# Editing a minibinder against an RHS repeat domain-containing protein

The target is an RHS repeat domain-containing protein from Gammaproteobacteria.

Target sequence: DHSGRLIQRVDALGHSVEFGYDAYGRLLHLSNENHERYCFEWDALDRLLAQQDLDGSGRIYQYNPLDDVTAIHHIPAPNAEPELDGKDSAEPHTPLVHHFERDALGRLIRKRTDDGITEYAYDNADNLLAISFTDNQGDQQRLDYSYD

Starting minibinder: MMRISKNELEFEYKLKKHTLILIVKPSDDDPNLFRVIVRIIDKNGKESVGEVDFDAEHLRKVFKALPFVFGEDMIEQYGMKKAVKKFIREHER

Predicted structure:
């Protein structure tokens, strides 16, 4: 017996989303009525270890000893069309790995990918002040945020 | 994209083959519960919707995952975690 309650809303075609979770209350899947699913795996420390997205693609998470995510390995769907049009080449470009770095306060300050480096700046109240992306050629794009 | 109001959090994820909208609000049926609404909208605009009510303890367990599982942008995930923690704290009994 679960204390949760599923309330379905239907359009003219009767579409619904179902939640599934384990006995510990951890999310195992989200399913549409076509039985396409997000699926989730958990480790013994209640950290998300892996997931499968609706298109069949996946992610595998790596953590440091403080339980911060330090890397995500992106696994392409087995039968998916190429979403990012990598030119056909002899070299496969999967999996893609995103690496994450944090400051001493645990805040995300840098993301590294094959396409470049993203950097994040914060004020003393942990408000995000800026996001900067530098591509592999050194070209930079910047977005600044203002707070009243 | 995240929308925050006094009584509702809404997160929108525009993914490759669909859009996912996650809404968290107090339950209309029980003031001690939270309602999570998931809407999945495919490329053709067809929508699937599910709702589940959780107490605060179970919502915290679900939300350990949710910022990771839907977002591809870690800064958006960070903001979601803060917003959800604050929302639970402000509405739990």
């Amino acid at each position: 017996d679960h204390s949760g309650r599923l309330i379905q809303r239907v359009d003219a075609l009767g579409h619904s989303v179902e939640f599934g979770y384990d006995a510990y209350g951890r999310l195992l899947h989200l399913s549409n009525e076509n039985h396409e699913r997000y699926c989730f795996e958990w480790d013994a420390l209640d950290r998300l270890l892996a997931q499968q997205d609706l298109d069949g693609s996946g992610r595998i998470y790596q953590y440091n000893p403080l339980d911060d995510v330090t890397a995500i390995h992106h696994i392409p769907a087995p039968n998916a069309e190429p979403e990012l049009d990598g030119k056909d080449s002899a070299e496969p470009h999967t999996p893609l790995v995103h690496h994450f770095e944090r400051d001493a306060l645990g805040r995300l300050i840098r993301k590294r990918t094959d396409d470049g480096i993203t950097e994040y700046a914060y004020d003393n109240a942990d408000n995000l002040l800026a996001i900067s992306f530098t591509d592999n050629q050194g070209d930079q794009q910047r977005l600044d945020y203002s707070y009243d | 994209m995240m929308r925050i109001s006094k009584n509702e959090l809404e997160f929108e994820y525009k993914l490759k083959k669909h859009t996912l909208i996650l809404i968290v609000k107090p339950s209309d049926d029980d003031p001690n519960l939270f309602r999570v609404i998931v809407r999945i909208i495919d490329k053709n605009g067809k929508e699937s919707v599910g709702e589940v009510d959780f107490d605060a303890e179970h919502l915290r367990k679900v939300f350990k995952a949710l910022p990771f599982v839907f977002g591809e942008d870690m800064i958006e995930q960070y903001g979601m975690k803060k917003a959800v923690k604050k929302f639970i704290r402000e509405h739990e009994r």

All structures here are computed, so every effect on binding is a prediction, not a measurement.

## Round 1: R to W at position 35, F to L at position 70

These edits, in strand 4 and helix 1, are predicted to be tolerated. Tryptophan removes a positive charge near the target's R5 and packs against its R9, while leucine gives up phenylalanine's contacts with target L30 and Y38. Gain and loss may cancel, and the starting design remains the running best.

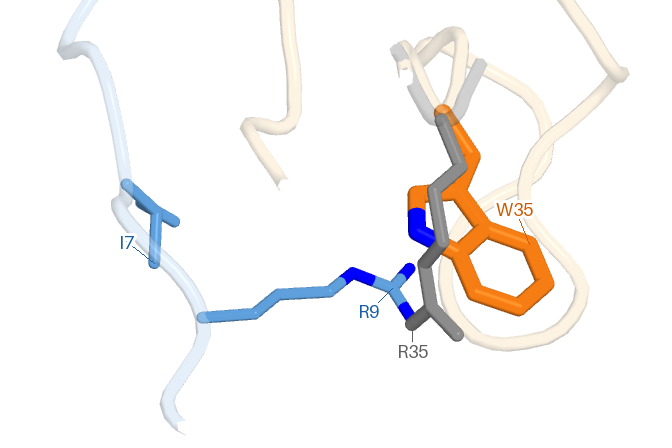
R to W at position 35 near target I7 and R9, with the old side chain gray, the new one orange and target residues blue. Only one of the repeated predictions is pictured each time, with dashes for its possible hydrogen bonds; the description keeps to bonds found in a majority of the models.

## Round 2: V to M at position 49

Methionine in strand 5 is also predicted to be tolerated, and is not carried forward. Both residues hydrogen-bond to target V17 backbone to backbone, which probably makes the side chain less important.

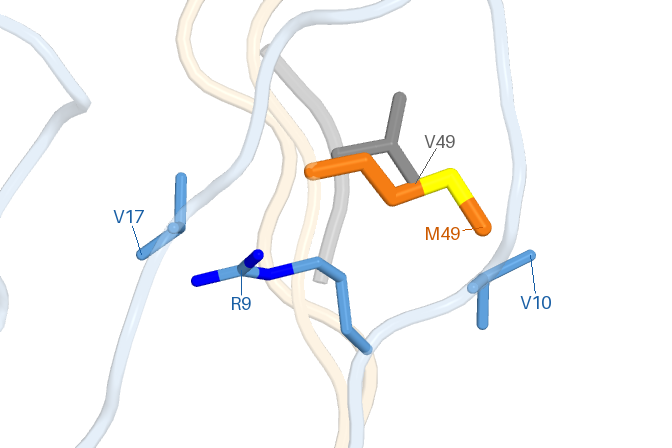
V to M at position 49, with target R9, V10 and V17.

## Round 3: V to F at position 38

This strand 4 edit is predicted to weaken binding and is dropped. Valine packs against the target's V17 and F19, whereas the variant cannot be placed reliably. A ring may be too bulky for this hydrophobic patch.

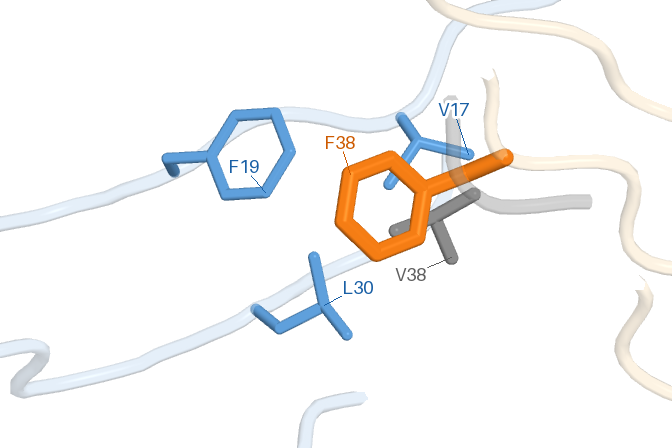
V to F at position 38, with target V17, F19 and L30.

## Round 4: K to R at position 64, E to M at position 72

The pair is predicted to diminish binding, so neither edit is kept. Binder K64, in helix 1, only grazes target D46, and the loop residue E72 only brushes target R59 and K111. The variant's binding geometry is uncertain, and such faint contacts do not explain the decline.

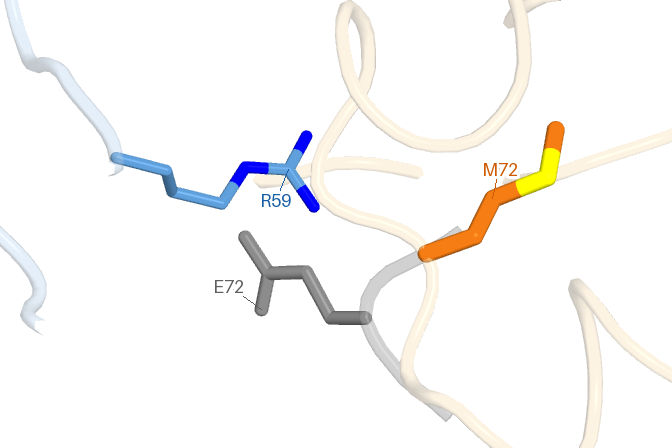
E to M at position 72, laid onto the earlier design's pose, near target R59.

## Round 5: H to Q at position 58, M to L at position 74

Together these edits are predicted to boost binding greatly, giving a new running best. In helix 1, histidine scarcely reaches the target, but glutamine hydrogen-bonds to target R5 and the backbone of G25. In helix 2, leucine keeps methionine's contact with target F100 and trades L108 for V69. Better polar pairing and a snugger hydrophobic fit are both plausible, though their shares cannot be separated.

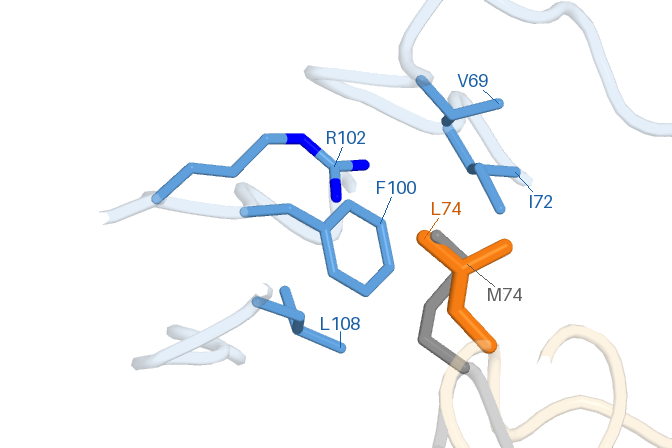
M to L at position 74, with target V69, I72, F100, R102 and L108.

## Round 6: S to D at position 48

Aspartate in strand 5 is predicted to strengthen binding and joins the running best. Serine touches target H15 and hydrogen-bonds to E33; aspartate instead packs against and hydrogen-bonds to target S16 and N32. The larger side chain seems to fit this spot better, although some hydrogen bonds elsewhere are lost.

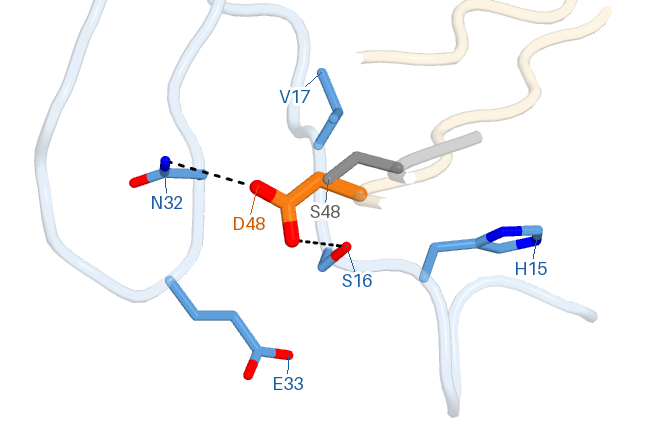
S to D at position 48, with target H15, S16, V17, N32 and E33.

## Round 7: D to E at position 28, E to K at position 57, Y to R at position 78, V to L at position 84

This combination is predicted to be severely damaging and is discarded. In helix 2, tyrosine packs against and hydrogen-bonds to the target's R102, contacts that arginine does not keep. The other edited positions have no lasting target contact before or after, and no single edit can be blamed.

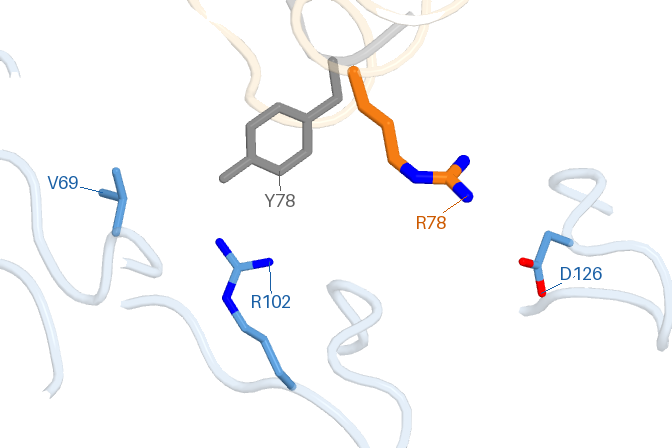
Y to R at position 78, with target V69, R102 and D126.

## Round 8: H to Q at position 18, V to R at position 38, G to D at position 50, E to R at position 57

Binding is predicted to weaken sharply, and the running best stands. Before the edits, binder H18 rests on target L54, and binder V38 and G50 lie by target V17 and F19. The variant has no dependable placement. Larger, charged side chains beside that hydrophobic patch may be costly, but the edits are not tested separately.

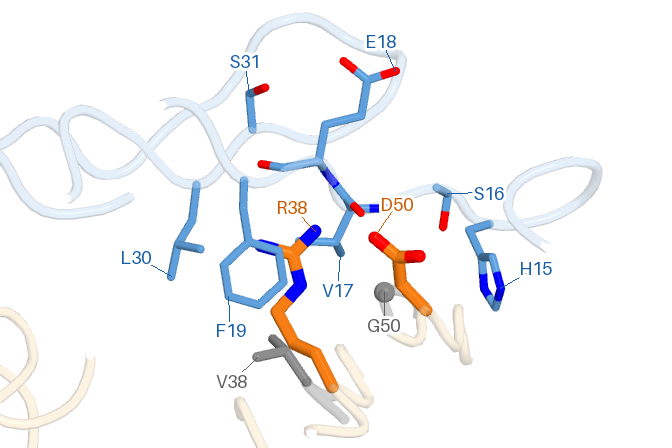
V to R at position 38 and G to D at position 50, laid onto the earlier design's pose, near target H15, V17, F19 and L30.

## Round 9: A to Y at position 65

Tyrosine in helix 1 is predicted to diminish binding greatly and is not kept. Alanine nestles against the target's L27, F40 and W42. Tyrosine retains W42 but otherwise meets target R47 and L48, and the binder shifts, its K64, L66 and F68 each losing packing. The site apparently lacks room for a ring.

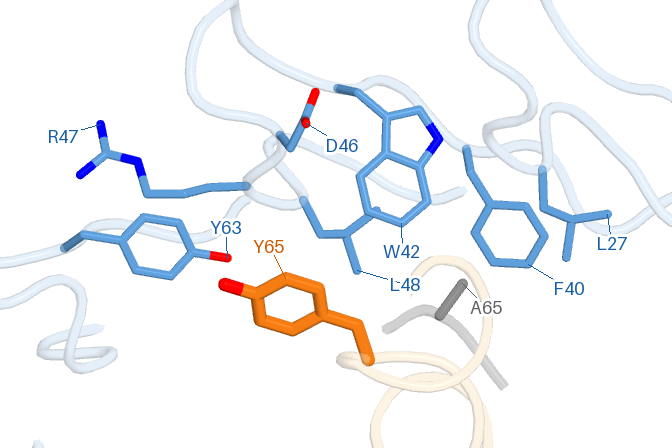
A to Y at position 65, with target L27, F40, W42, R47 and L48.

## Round 10: E to K at position 57, V to L at position 84

These helix edits are predicted to be highly damaging and are dropped. Neither position holds a stable contact with the target before or after, so the contacts offer no explanation. Both edits also appear in round 7, whose decline therefore need not come from losing binder Y78.

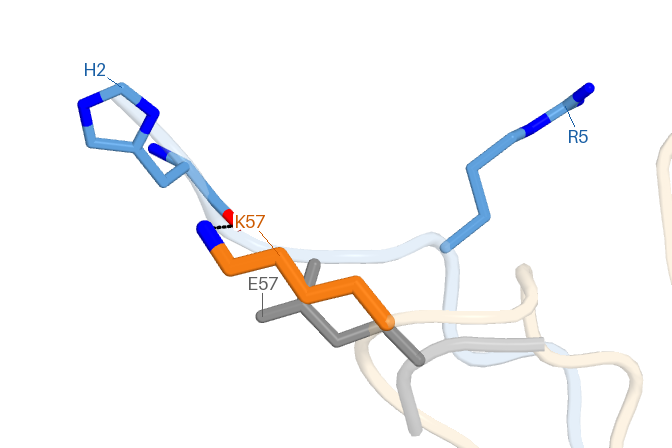
E to K at position 57, with target H2 and R5.

## Round 11: Y to R at position 13, I to M at position 40, E to D at position 47, K to R at position 85

The set is predicted to be advantageous and becomes the running best. In strand 4, isoleucine packs only on target V17, while the longer, flexible methionine also reaches L30, N32, Y38 and L54. Binder R13 sits near the like charge of target R59, and binder D47 and R85 make no persistent contact. Methionine's broader packing is a plausible source of the gain, but it is never tested alone.

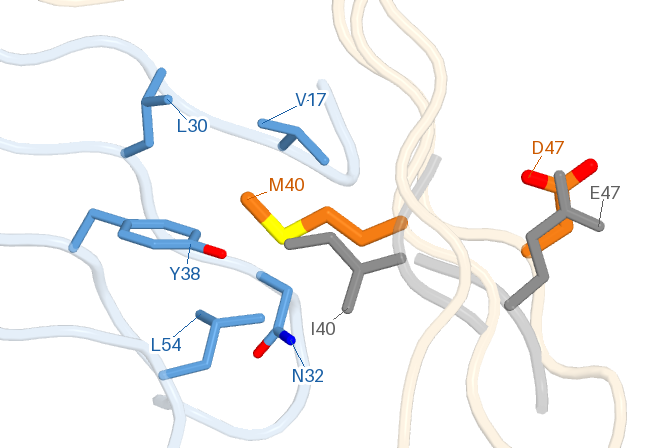
I to M at position 40 and E to D at position 47, with target V17, L30, N32, Y38 and L54.

## Round 12: E to Y at position 51, A to Y at position 65

The two tyrosines are predicted to weaken binding greatly, leaving the running best unchanged. Position 51, in strand 5, hardly meets the target with either residue. Binder Y65 hydrogen-bonds to the backbone of target D46, but again loses alanine's packing on L27 and F40 as the binder shifts. Given round 9, crowding at position 65 could suffice to explain this.

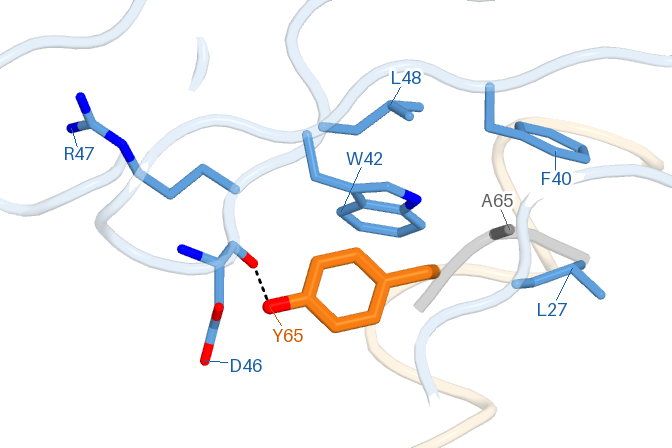
A to Y at position 65, with target L27, F40, W42 and D46.

## Round 13: K to G at position 61

Glycine in helix 1 is predicted to be tolerated, though it is not adopted. Lysine's hydrogen bond to the backbone of target Y24 and its packing on G25 both vanish, suggesting that they contribute little.

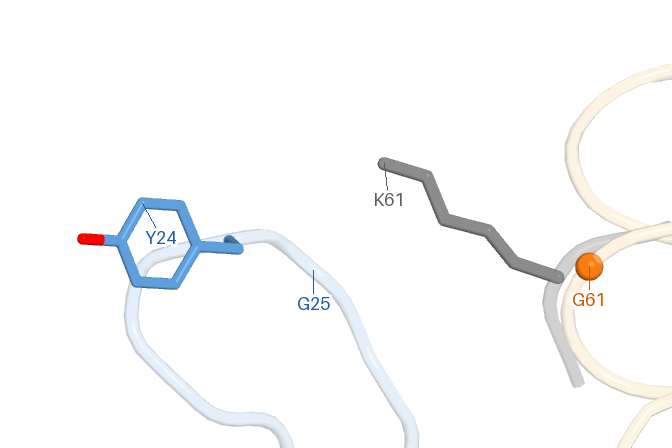
K to G at position 61, with target Y24 and G25.

## Round 14: E to G at position 51

Binding is predicted to hold steady, and the running best stays. Glutamate only skims the target's R9, while glycine forms a backbone hydrogen bond with target I7. This strand position seems not to need a side chain.

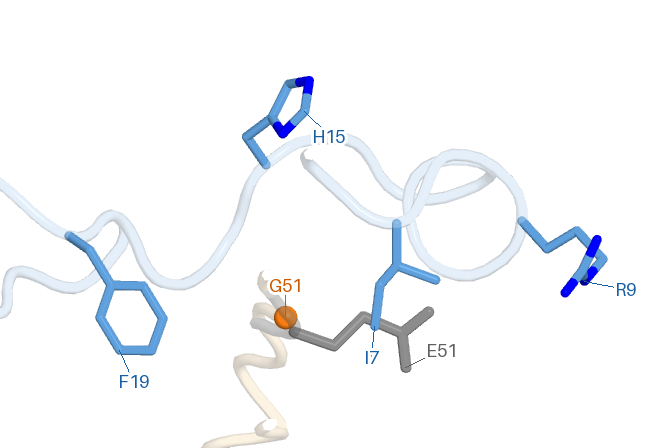
E to G at position 51, with target I7, R9, H15 and F19.

## Round 15: D to Y at position 29, D to Q at position 48

This pair is predicted to be tolerated and is not carried forward. Tyrosine forfeits the binder loop's salt bridge with target R9. Glutamine preserves aspartate's packing on target S16, N32 and E33 and its hydrogen bond to the E33 backbone, while removing the like-charge pairing. The effects may be small or may offset each other.

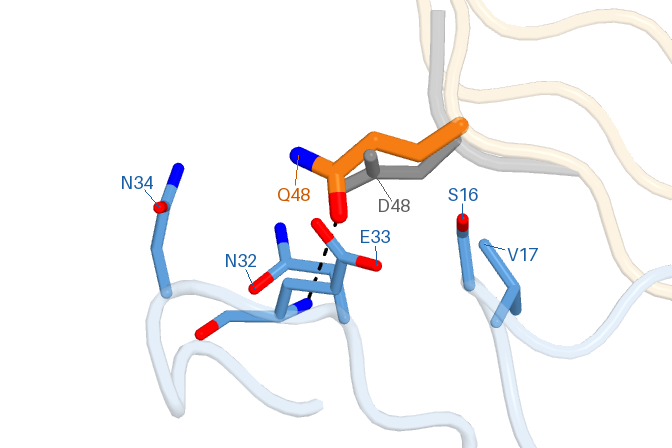
D to Q at position 48, with target S16, V17, N32, E33 and N34.

## Round 16: F to L at position 68, L to R at position 74

These edits are predicted to diminish binding sharply and are discarded. Leucine at position 68 keeps target L48 but loses the ring's packing on target Y61 and V69. Arginine at position 74 keeps target F100, loses V69 and L108, and brings positive charge near R102. Either edit, or both, could undermine this hydrophobic cluster.

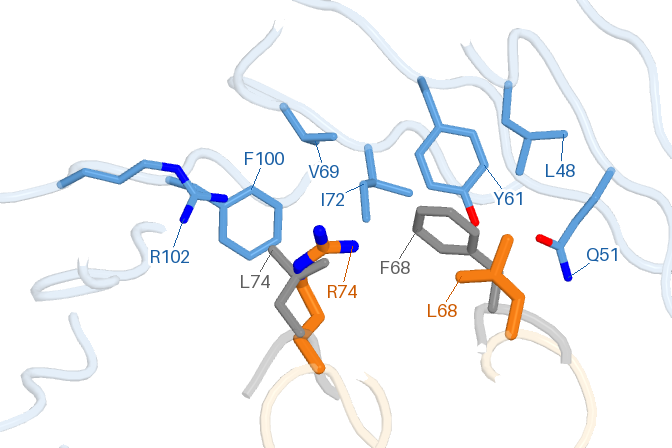
F to L at position 68 and L to R at position 74, with target L48, Y61, V69, F100 and R102.

## Round 17: D to L at position 48

Leucine is predicted to be tolerated, and aspartate stays in the running best. The contacts with target E33 disappear, but packing on S16 and N32 persists. Since aspartate, glutamine and leucine all share that packing, filling the space probably matters more than charge or hydrogen bonding.

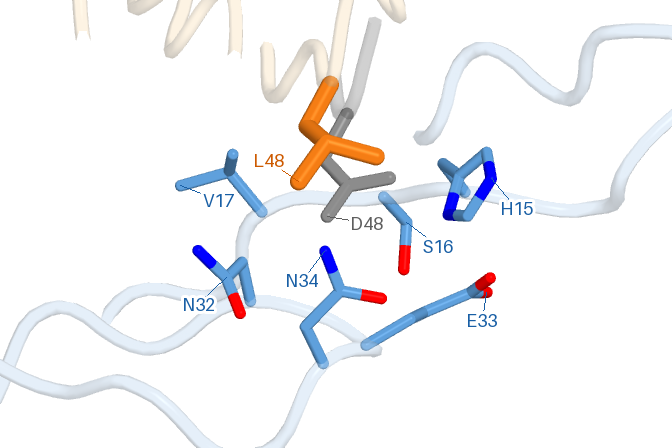
D to L at position 48, with target S16, N32, E33 and N34.

## The best design

The overall best comes from round 11 and also carries the edits of rounds 5 and 6. Its interface is modeled with confidence, and it is predicted to bind far more strongly than the starting design.

Final sequence: MMRISKNELEFERKLKKHTLILIVKPSDDDPNLFRVIVRMIDKNGKDDVGEVDFDAEQLRKVFKALPFVFGEDLIEQYGMKKAVRKFIREHER

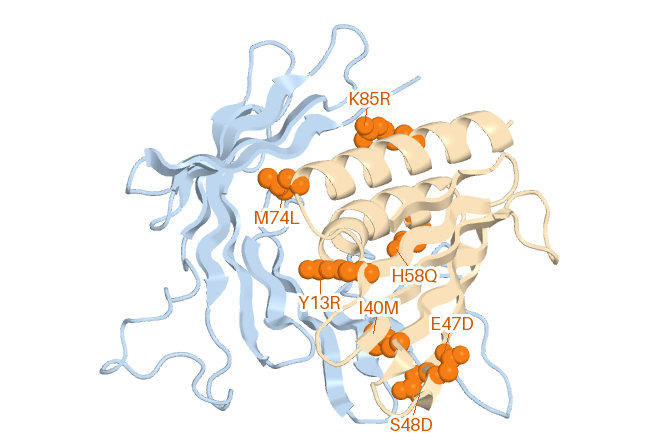
The final complex, with the target pale blue, the binder pale orange and side chains that differ from the start as orange spheres.

## What this target wants from a binder

Along the binder's strands, the predictions favor a compact hydrophobic residue at position 38 against target V17 and F19, and backbone pairing at positions 49 and 53. Position 48 suits a medium-sized side chain, polar or not, against target S16 and N32. Methionine at position 40, spanning the patch from target V17 to L54, is favored as part of a group of edits.

Along the helices, they favor a small residue at position 65 against target L27, F40 and W42. The best design also has phenylalanine at 68 and leucine at 74 covering the target's cluster around Y61, V69, F100 and L108, and glutamine at 58 bonding to the target's G25 backbone, though these are only tested in pairs. Positions 49, 51 and 61 accept some change.

The predictions disfavor bulky rings at positions 38 and 65, leucine at 68 combined with arginine at 74, and lysine at 57 combined with leucine at 84, even though that last pair makes no stable contact with the target.